Researcher: The target is bacterial glutathione transferase FosA: MTRVRGLNHVTLAVADVDRAVAFYRDLLGFRLRALWPEGAYLEAGPLWLCLSHDPAAAGQTRADYTHIAFDVAAEAFDELASQVAQAAPIWRENRSEGKSLYVLDPDGHKIELHDGSLESRLAAYRRDPCKGVTVFD

The starting nanobody, numbered sequentially like the target, is: QVQLVETGGGLVQPGGSLRLSCTASGFPLGLGIWTWYRQAPGKQRELVAVIKVLRGKTNYTDSVRGRFTISRDNTKNMVYLQMNSLKPEDTAVYYCNVGYPNSWGQGTQVTVSS

Predicted complex (target, then binder):
């Protein structure tokens, strides 16, 4: 029986590795685990984030909704979100259950900070079944 | 909000020295990338020096290499440009820039003239 067991890592193409490390390590609190001229590995809990130098990333505007959401503990969210909102451009207003902040990283990647879970989201849909959301157990 | 303030410009004779300072507030930029640019009258803004704080690497445009030194104060959110052996062609408005968020100061005038 073939099964995906989870997210192994995410790789982001970046125009400058040092700039991206400053954002993810110093602003978002990732731990730097490896650094070389063309890349870096960082971690946040079980998450492995790879930064890979790609000159084509310079000046890119990403138009679609595709983004990565990072988990933030509920008790830490407001402080972190306040710090991040002062430094990073916001690309979306939160309209979903749970606390979220939507910002662009230095290379224009869309990211979200979120304090909720899939289960809390599904519970909210069960209580208010607008838009015809079907919930499965 | 990120704010940058340049100071230290002025009038100096050829062969003299100046030290420019750039102070940042609003974002912890001590681990980012800082760049000095300059713009002479009627010319495009050109890169002068860059420091990548994470690894301490510096780079300079050829015309200032060996004469200018970019550095940072490890205890403050400040970057310096030490300018030695100044020449009339160094006359320009000097700007500090951080690459993320892309922010610029108002500039400081350096005039090298006898």
């Amino acid at each position: 029986m073939t099964r995906v067991r989870g997210l192994n890592h995410v790789t982001l193409a970046v125009a400058d590795v040092d700039r991206a490390v400053a954002f993810y390590r110093d602003l978002l609190g990732f731990r730097l685990r490896a650094l070389w001229p063309e890349g870096a590995y960082l971690e946040a809990g079980p998450l492995w984030l790879c930064l890979s130098h790609d000159p084509a990333a310079a000046g890119q505007t990403r138009a679609d909704y595709t983004h990565i959401a990072f988990d933030v503990a509920a008790e830490a969210f407001d402080e972190l979100a306040s710090q991040v909102a002062q430094a990073a451009p916001i690309w979306r207003e939160n309209r979903s259950e749970g606390k979220s902040l939507y910002v662009l990283d230095p290379d224009g990647h869309k990211i979200e900070l979120h304090d909720g879970s899939l289960e809390s989201r599904l519970a909210a849909y069960r209580r208010d079944p607008c838009k015809g959301v079907t919930v499965f157990d | 909000q990120v704010q940058l303030v340049e100071t230290g410009g002025g009038l100096v004779q050829p062969g003299g020295s100046l030290r420019l300072s750039c102070t940042a507030s609003g974002f912890p930029l001590g681990l980012g990338i800082w760049t000095w640019y300059r713009q002479a009258p009627g010319k495009q803004r050109e890169l002068v020096a860059v420091i990548k704080v994470l690894r301490g690497k510096t780079n300079y445009t050829d015309s200032v290499r060996g004469r200018f030194t970019i550095s940072r104060d490890n205890t403050k959110n400040m970057v310096y440009l030490q300018m030695n052996s100044l020449k009339p062609e160094d006359t320009a408005v000097y700007y500090c820039n951080v690459g993320y968020p892309n922010s610029w100061g108002q500039g400081t005038q350096v005039t090298v003239s006898s």

Modeller: All structures and mutation effects here are inferred from computer predictions, not measured.

Researcher: Would L54K, in the binder's CDR2, strengthen its grip on the target?

Modeller: The starting design has no reliable pose, so L54 has no known partners. No, the predicted grip weakens. The variant has no reliable pose either, leaving no contacts to explain why.

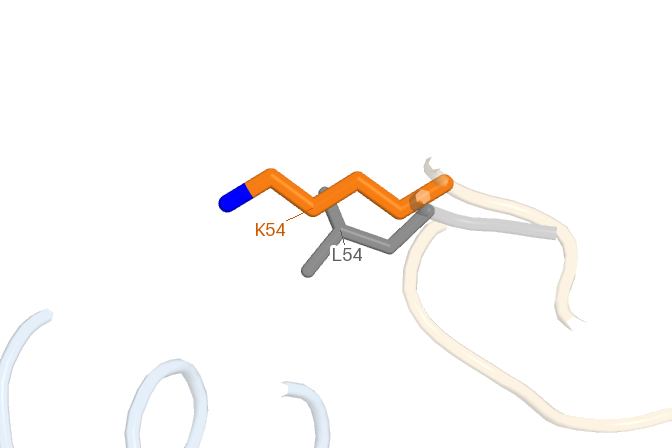
L54K, with the old binder overlaid on the new pose and no target residue near enough to draw; close-ups show old side chains gray, new ones orange and target residues blue. The close-ups each come from a single predicted structure, whose polar contacts are dashed; a bond that most other predictions lack is treated as absent in the text.

Researcher: Is G32S, in CDR1, likely to hurt the interaction?

Modeller: G32 likewise has no contacts to go on. No, it is predicted to help greatly, and a clear pose emerges. S32 rests against target A22 and hydrogen-bonds to R25 and D26, with its backbone also bonding to D26. Serine probably suits this polar face of the helix by adding a small hydroxyl, and may also steady the loop. This becomes the parent sequence.

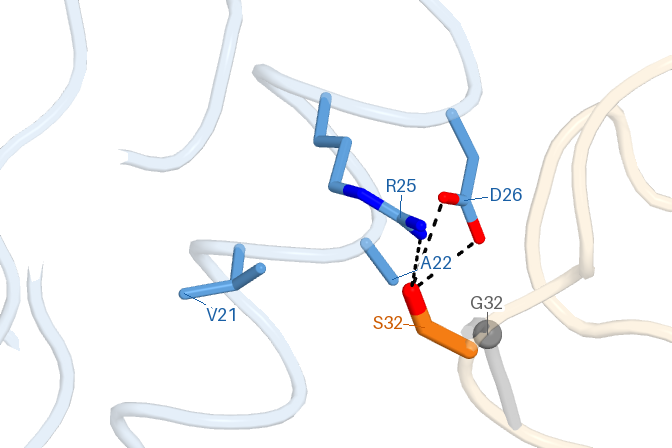
G32S by target V21, A22, R25 and D26, with the old binder overlaid on the new pose.

Researcher: Does F27A/Y100D weaken or strengthen the grip?

Modeller: In CDR1, F27 lies against target D26, while Y100 in CDR3 covers target A22, F23, L27 and P106. The pair weakens the predicted grip sharply, and the pose becomes uncertain. Two aromatic rings disappear and a charge faces a hydrophobic patch. Either change could be costly, and this variant cannot separate them.

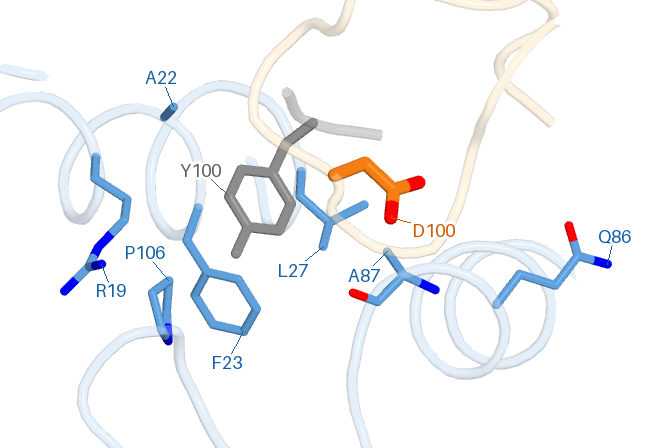
Y100D near target A22, F23, L27 and P106.

Researcher: Would K52H, in CDR2, tighten binding?

Modeller: K52 forms a salt bridge with target D16 and leans on D18. No, predicted binding falls steeply, with no dependable pose. Histidine is shorter and mostly neutral, so it may fit this acidic spot poorly, though that doesn't establish that the charge is essential.

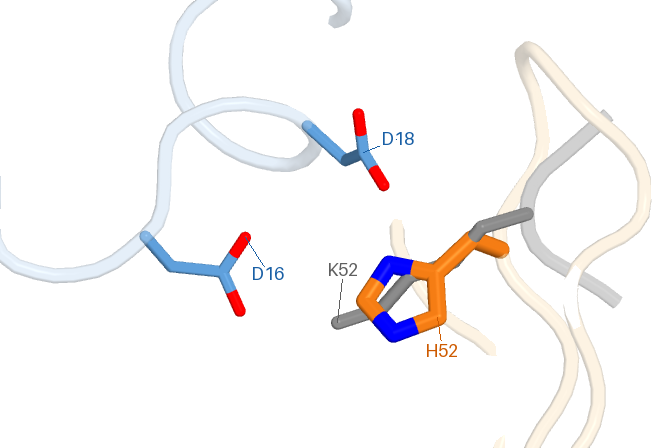
K52H beside target D16 and D18.

Researcher: Is S32M/I33K likely to harm the interaction?

Modeller: S32 hydrogen-bonds to target R25 and D26, and its CDR1 neighbour I33 sits against target D18, R19 and A22. Yes, the predicted harm is large, and no clear pose remains. Methionine lacks the hydroxyl, and lysine brings positive charge near R19, but the blame can't be assigned to either.

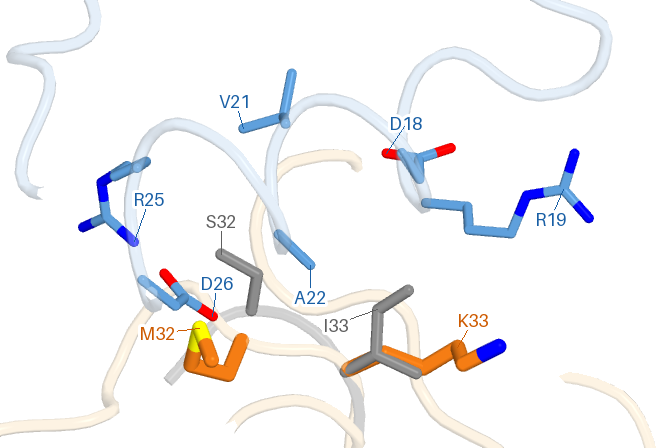
S32M/I33K overlaid on the earlier pose, near target D18, R19, A22, R25 and D26.

Researcher: Does L54R loosen or tighten the grip?

Modeller: In the parent sequence, L54 touches L32 on a target strand. The modelled grip loosens greatly, and the pose is unresolved. Since lysine also fared worse, a long, positive side chain seems unwelcome, perhaps because target R25 is nearby.

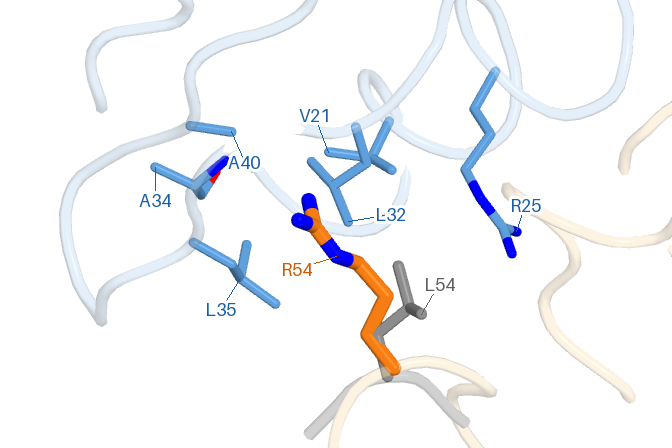
L54R overlaid on the earlier pose, near target V21, R25, L32 and L35.

Researcher: Would R55Y, also in CDR2, strengthen binding?

Modeller: R55 makes a salt bridge with target D18, lies along L35 and hydrogen-bonds to the backbone of W36 and P37. No, binding is predicted to be far weaker, without a trustworthy pose. A bulky, rigid tyrosine may be unable to place its polar group where those partners need it.

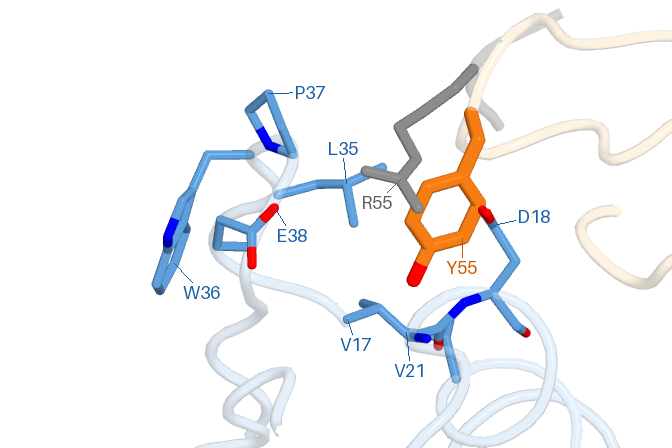
R55Y overlaid on the earlier pose, near target D18, L35, W36 and P37.

Researcher: Is L31N, in CDR1, likely to hurt?

Modeller: L31 rests on target D26. No, the predicted interaction stays about the same. N31 only grazes D26, and the binder loses F27's contact with D26, S32's bond to R25 and I33's contact with D18. Those contacts appear dispensable here, but the parent sequence keeps leucine.

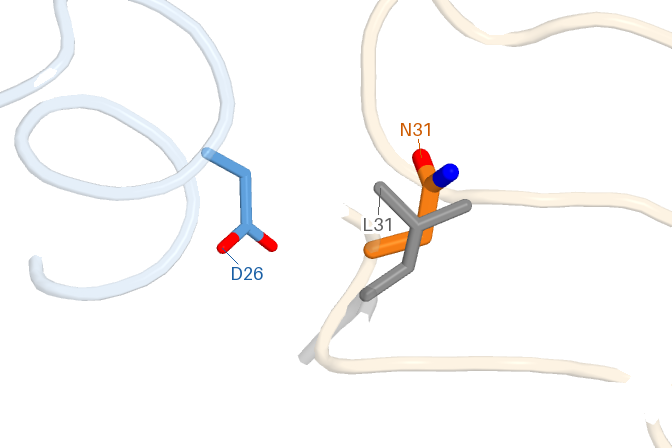
L31N beside target D26.

Researcher: Does G30D, next door, weaken or strengthen the grip?

Modeller: G30 hydrogen-bonds through its backbone to target R25. The mutation strengthens the predicted grip. D30 keeps that bond, while binder R55 gains packing on target D18 and binder L54 leaves target L32. A negative charge near R25 could help, as could a stiffer loop, but no new salt bridge appears, so the cause is uncertain. G30D joins G32S in the parent sequence.

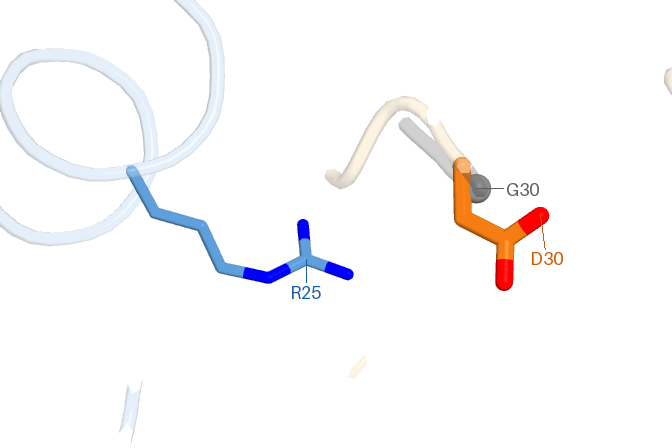
G30D beside target R25.

Researcher: Would R55H improve the hold?

Modeller: R55 now packs against target D18, L35 and P37, retaining its salt bridge and its bonds to the target backbone. No, predicted binding stays roughly where it was. H55 nestles against V17, D18 and L35, hydrogen-bonding to D18 and the W36 backbone. Elsewhere, binder L54 regains target L32 and binder N102 loses target A87. Well-placed hydrogen bonds may matter more than charge, with histidine's smaller ring fitting where tyrosine's does not, although the parent sequences differ. R55 stays.

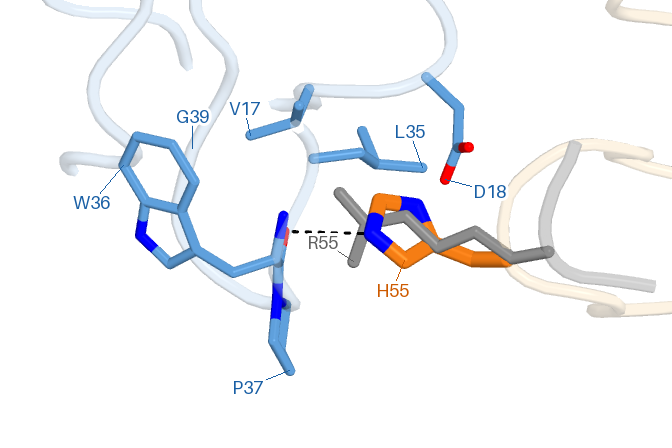
R55H near target V17, D18, L35, W36 and P37.

Researcher: Is L29I/G99L likely to damage the interaction?

Modeller: L29 in CDR1 just brushes target R25, and G99 in CDR3 has no consistent partner. No, the pair is expected to help. I29 settles against target D26 and L99 skims R19. Binder L31 gains packing on D26, while Y100 loses target P106. A snugger CDR1 or a firmer CDR3 might be responsible, so neither mutation gets sole credit. Both enter the parent sequence.

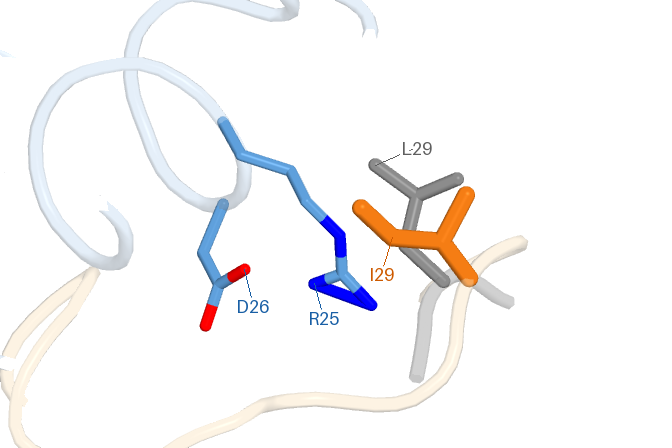
L29I near target R25 and D26.

Researcher: Does Y100W weaken or strengthen binding?

Modeller: Y100 sits on target A22, F23 and L27. Predicted binding weakens greatly. Yet W100 keeps those partners and adds A87 and P106, and binder K52 gains a salt bridge to target D18. Binder R55 does lose its packing and hydrogen bond with target P37. The larger ring may shift the binder, but the contacts don't explain so large a drop.

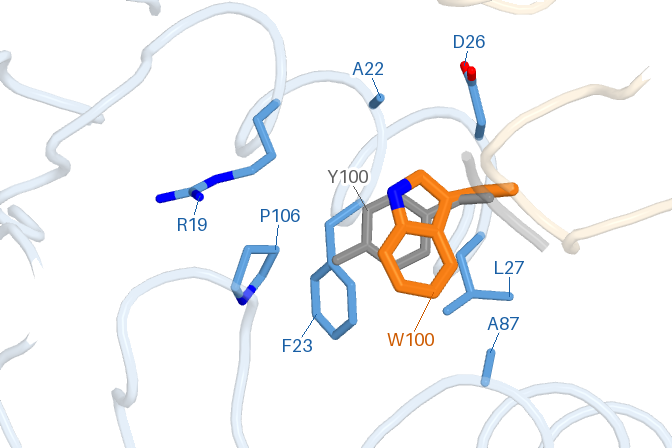
Y100W near target A22, F23, L27, A87 and P106.

Researcher: Would Y100R give a firmer grip?

Modeller: It replaces the same tyrosine over target A22, F23 and L27. No, the computed grip is far weaker, and the pose is no longer dependable. Charge probably suits this hydrophobic patch badly, and tryptophan's result suggests that shape matters too.

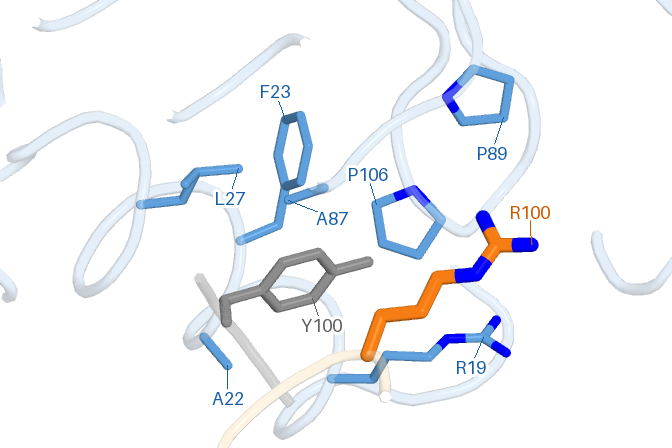
Y100R overlaid on the earlier pose, near target R19, A22, F23 and L27.

Researcher: Is I33Q/Y100R likely to hurt?

Modeller: I33 contacts target D18, R19 and A22, adjoining the patch under Y100. Yes, it is predicted to hurt badly, again with no clear pose. Y100R does that alone, so we learn only that I33Q doesn't rescue it.

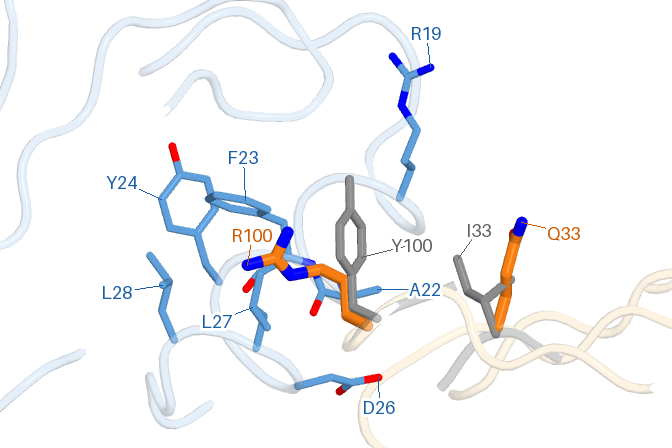
I33Q/Y100R overlaid on the earlier pose, near target R19, A22, F23 and L27.

Researcher: Does L99I loosen or tighten the hold?

Modeller: L99 only skims target R19. The predicted hold is essentially unchanged. I99 lightly touches R19 and A22. Binder S32 regains target A22 and R25, and K52 forms a salt bridge with D18, while R55 loses its bond to P37. This peripheral position seems to accept either shape, and L99 stays.

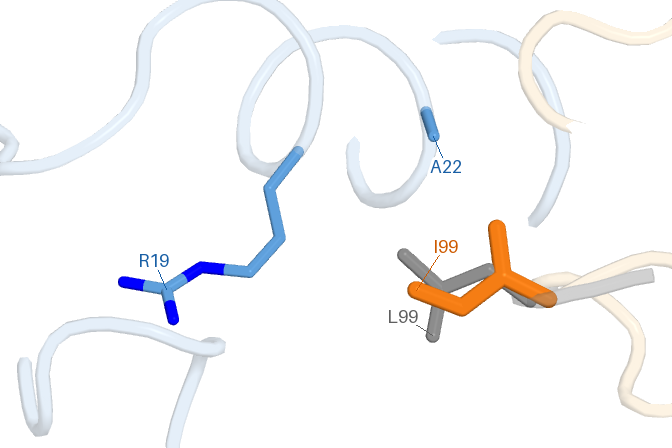
L99I near target R19 and A22.

Researcher: Would K52Y strengthen the grip?

Modeller: K52 still pairs with target D16 and leans on D18. No, predicted binding holds about level. Y52 keeps the D18 packing without the salt bridge. Binder Y100 regains target P106, and R55 lets go of P37. The charge is therefore dispensable in this background. Histidine's poor showing may reflect less effective packing or the earlier parent sequence. K52 stays.

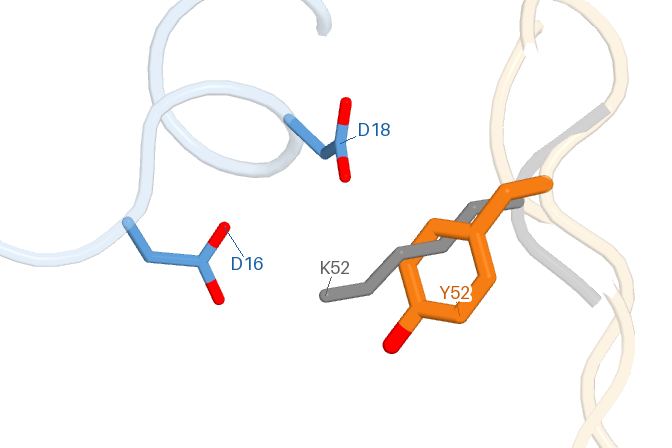
K52Y beside target D16 and D18.

Researcher: Which design is best overall?

Modeller: L29I/G30D/G32S/G99L, with a confidently modelled interface and far better predicted binding than the start: QVQLVETGGGLVQPGGSLRLSCTASGFPIDLSIWTWYRQAPGKQRELVAVIKVLRGKTNYTDSVRGRFTISRDNTKNMVYLQMNSLKPEDTAVYYCNVLYPNSWGQGTQVTVSS

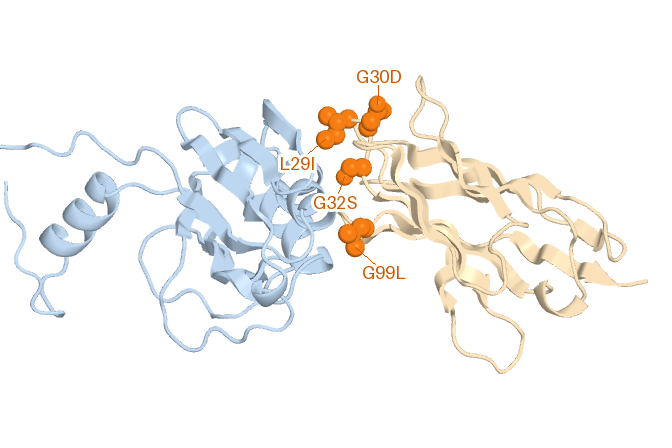
The final complex, with the target pale blue, the binder pale orange and side chains that differ from the start as orange spheres.

Researcher: What does this target want from a binder?

Modeller: The predictions favor covering the target helix from D18 to L27. In CDR1, they favor serine at 32 bonding to target D26, aspartate at 30 with its backbone bonding to R25, and I29 together with CDR3's L99. Binder I33 packs on the helix, though it is never changed alone. Tyrosine at 100 suits the hydrophobic patch of target A22, F23 and L27.

In CDR2, they favor lysine or tyrosine at 52 against target D18, leucine at 54, which ends up against R25, and arginine or histidine at 55 bonding to D18 and the W36 backbone. Binder positions 31 and 99 tolerate the substitutions N and I, respectively.

They argue against positive charge at 54, arginine or tryptophan at 100 and, at least in the earlier background, histidine at 52 and tyrosine at 55. Extra contacts alone don't ensure better predicted binding.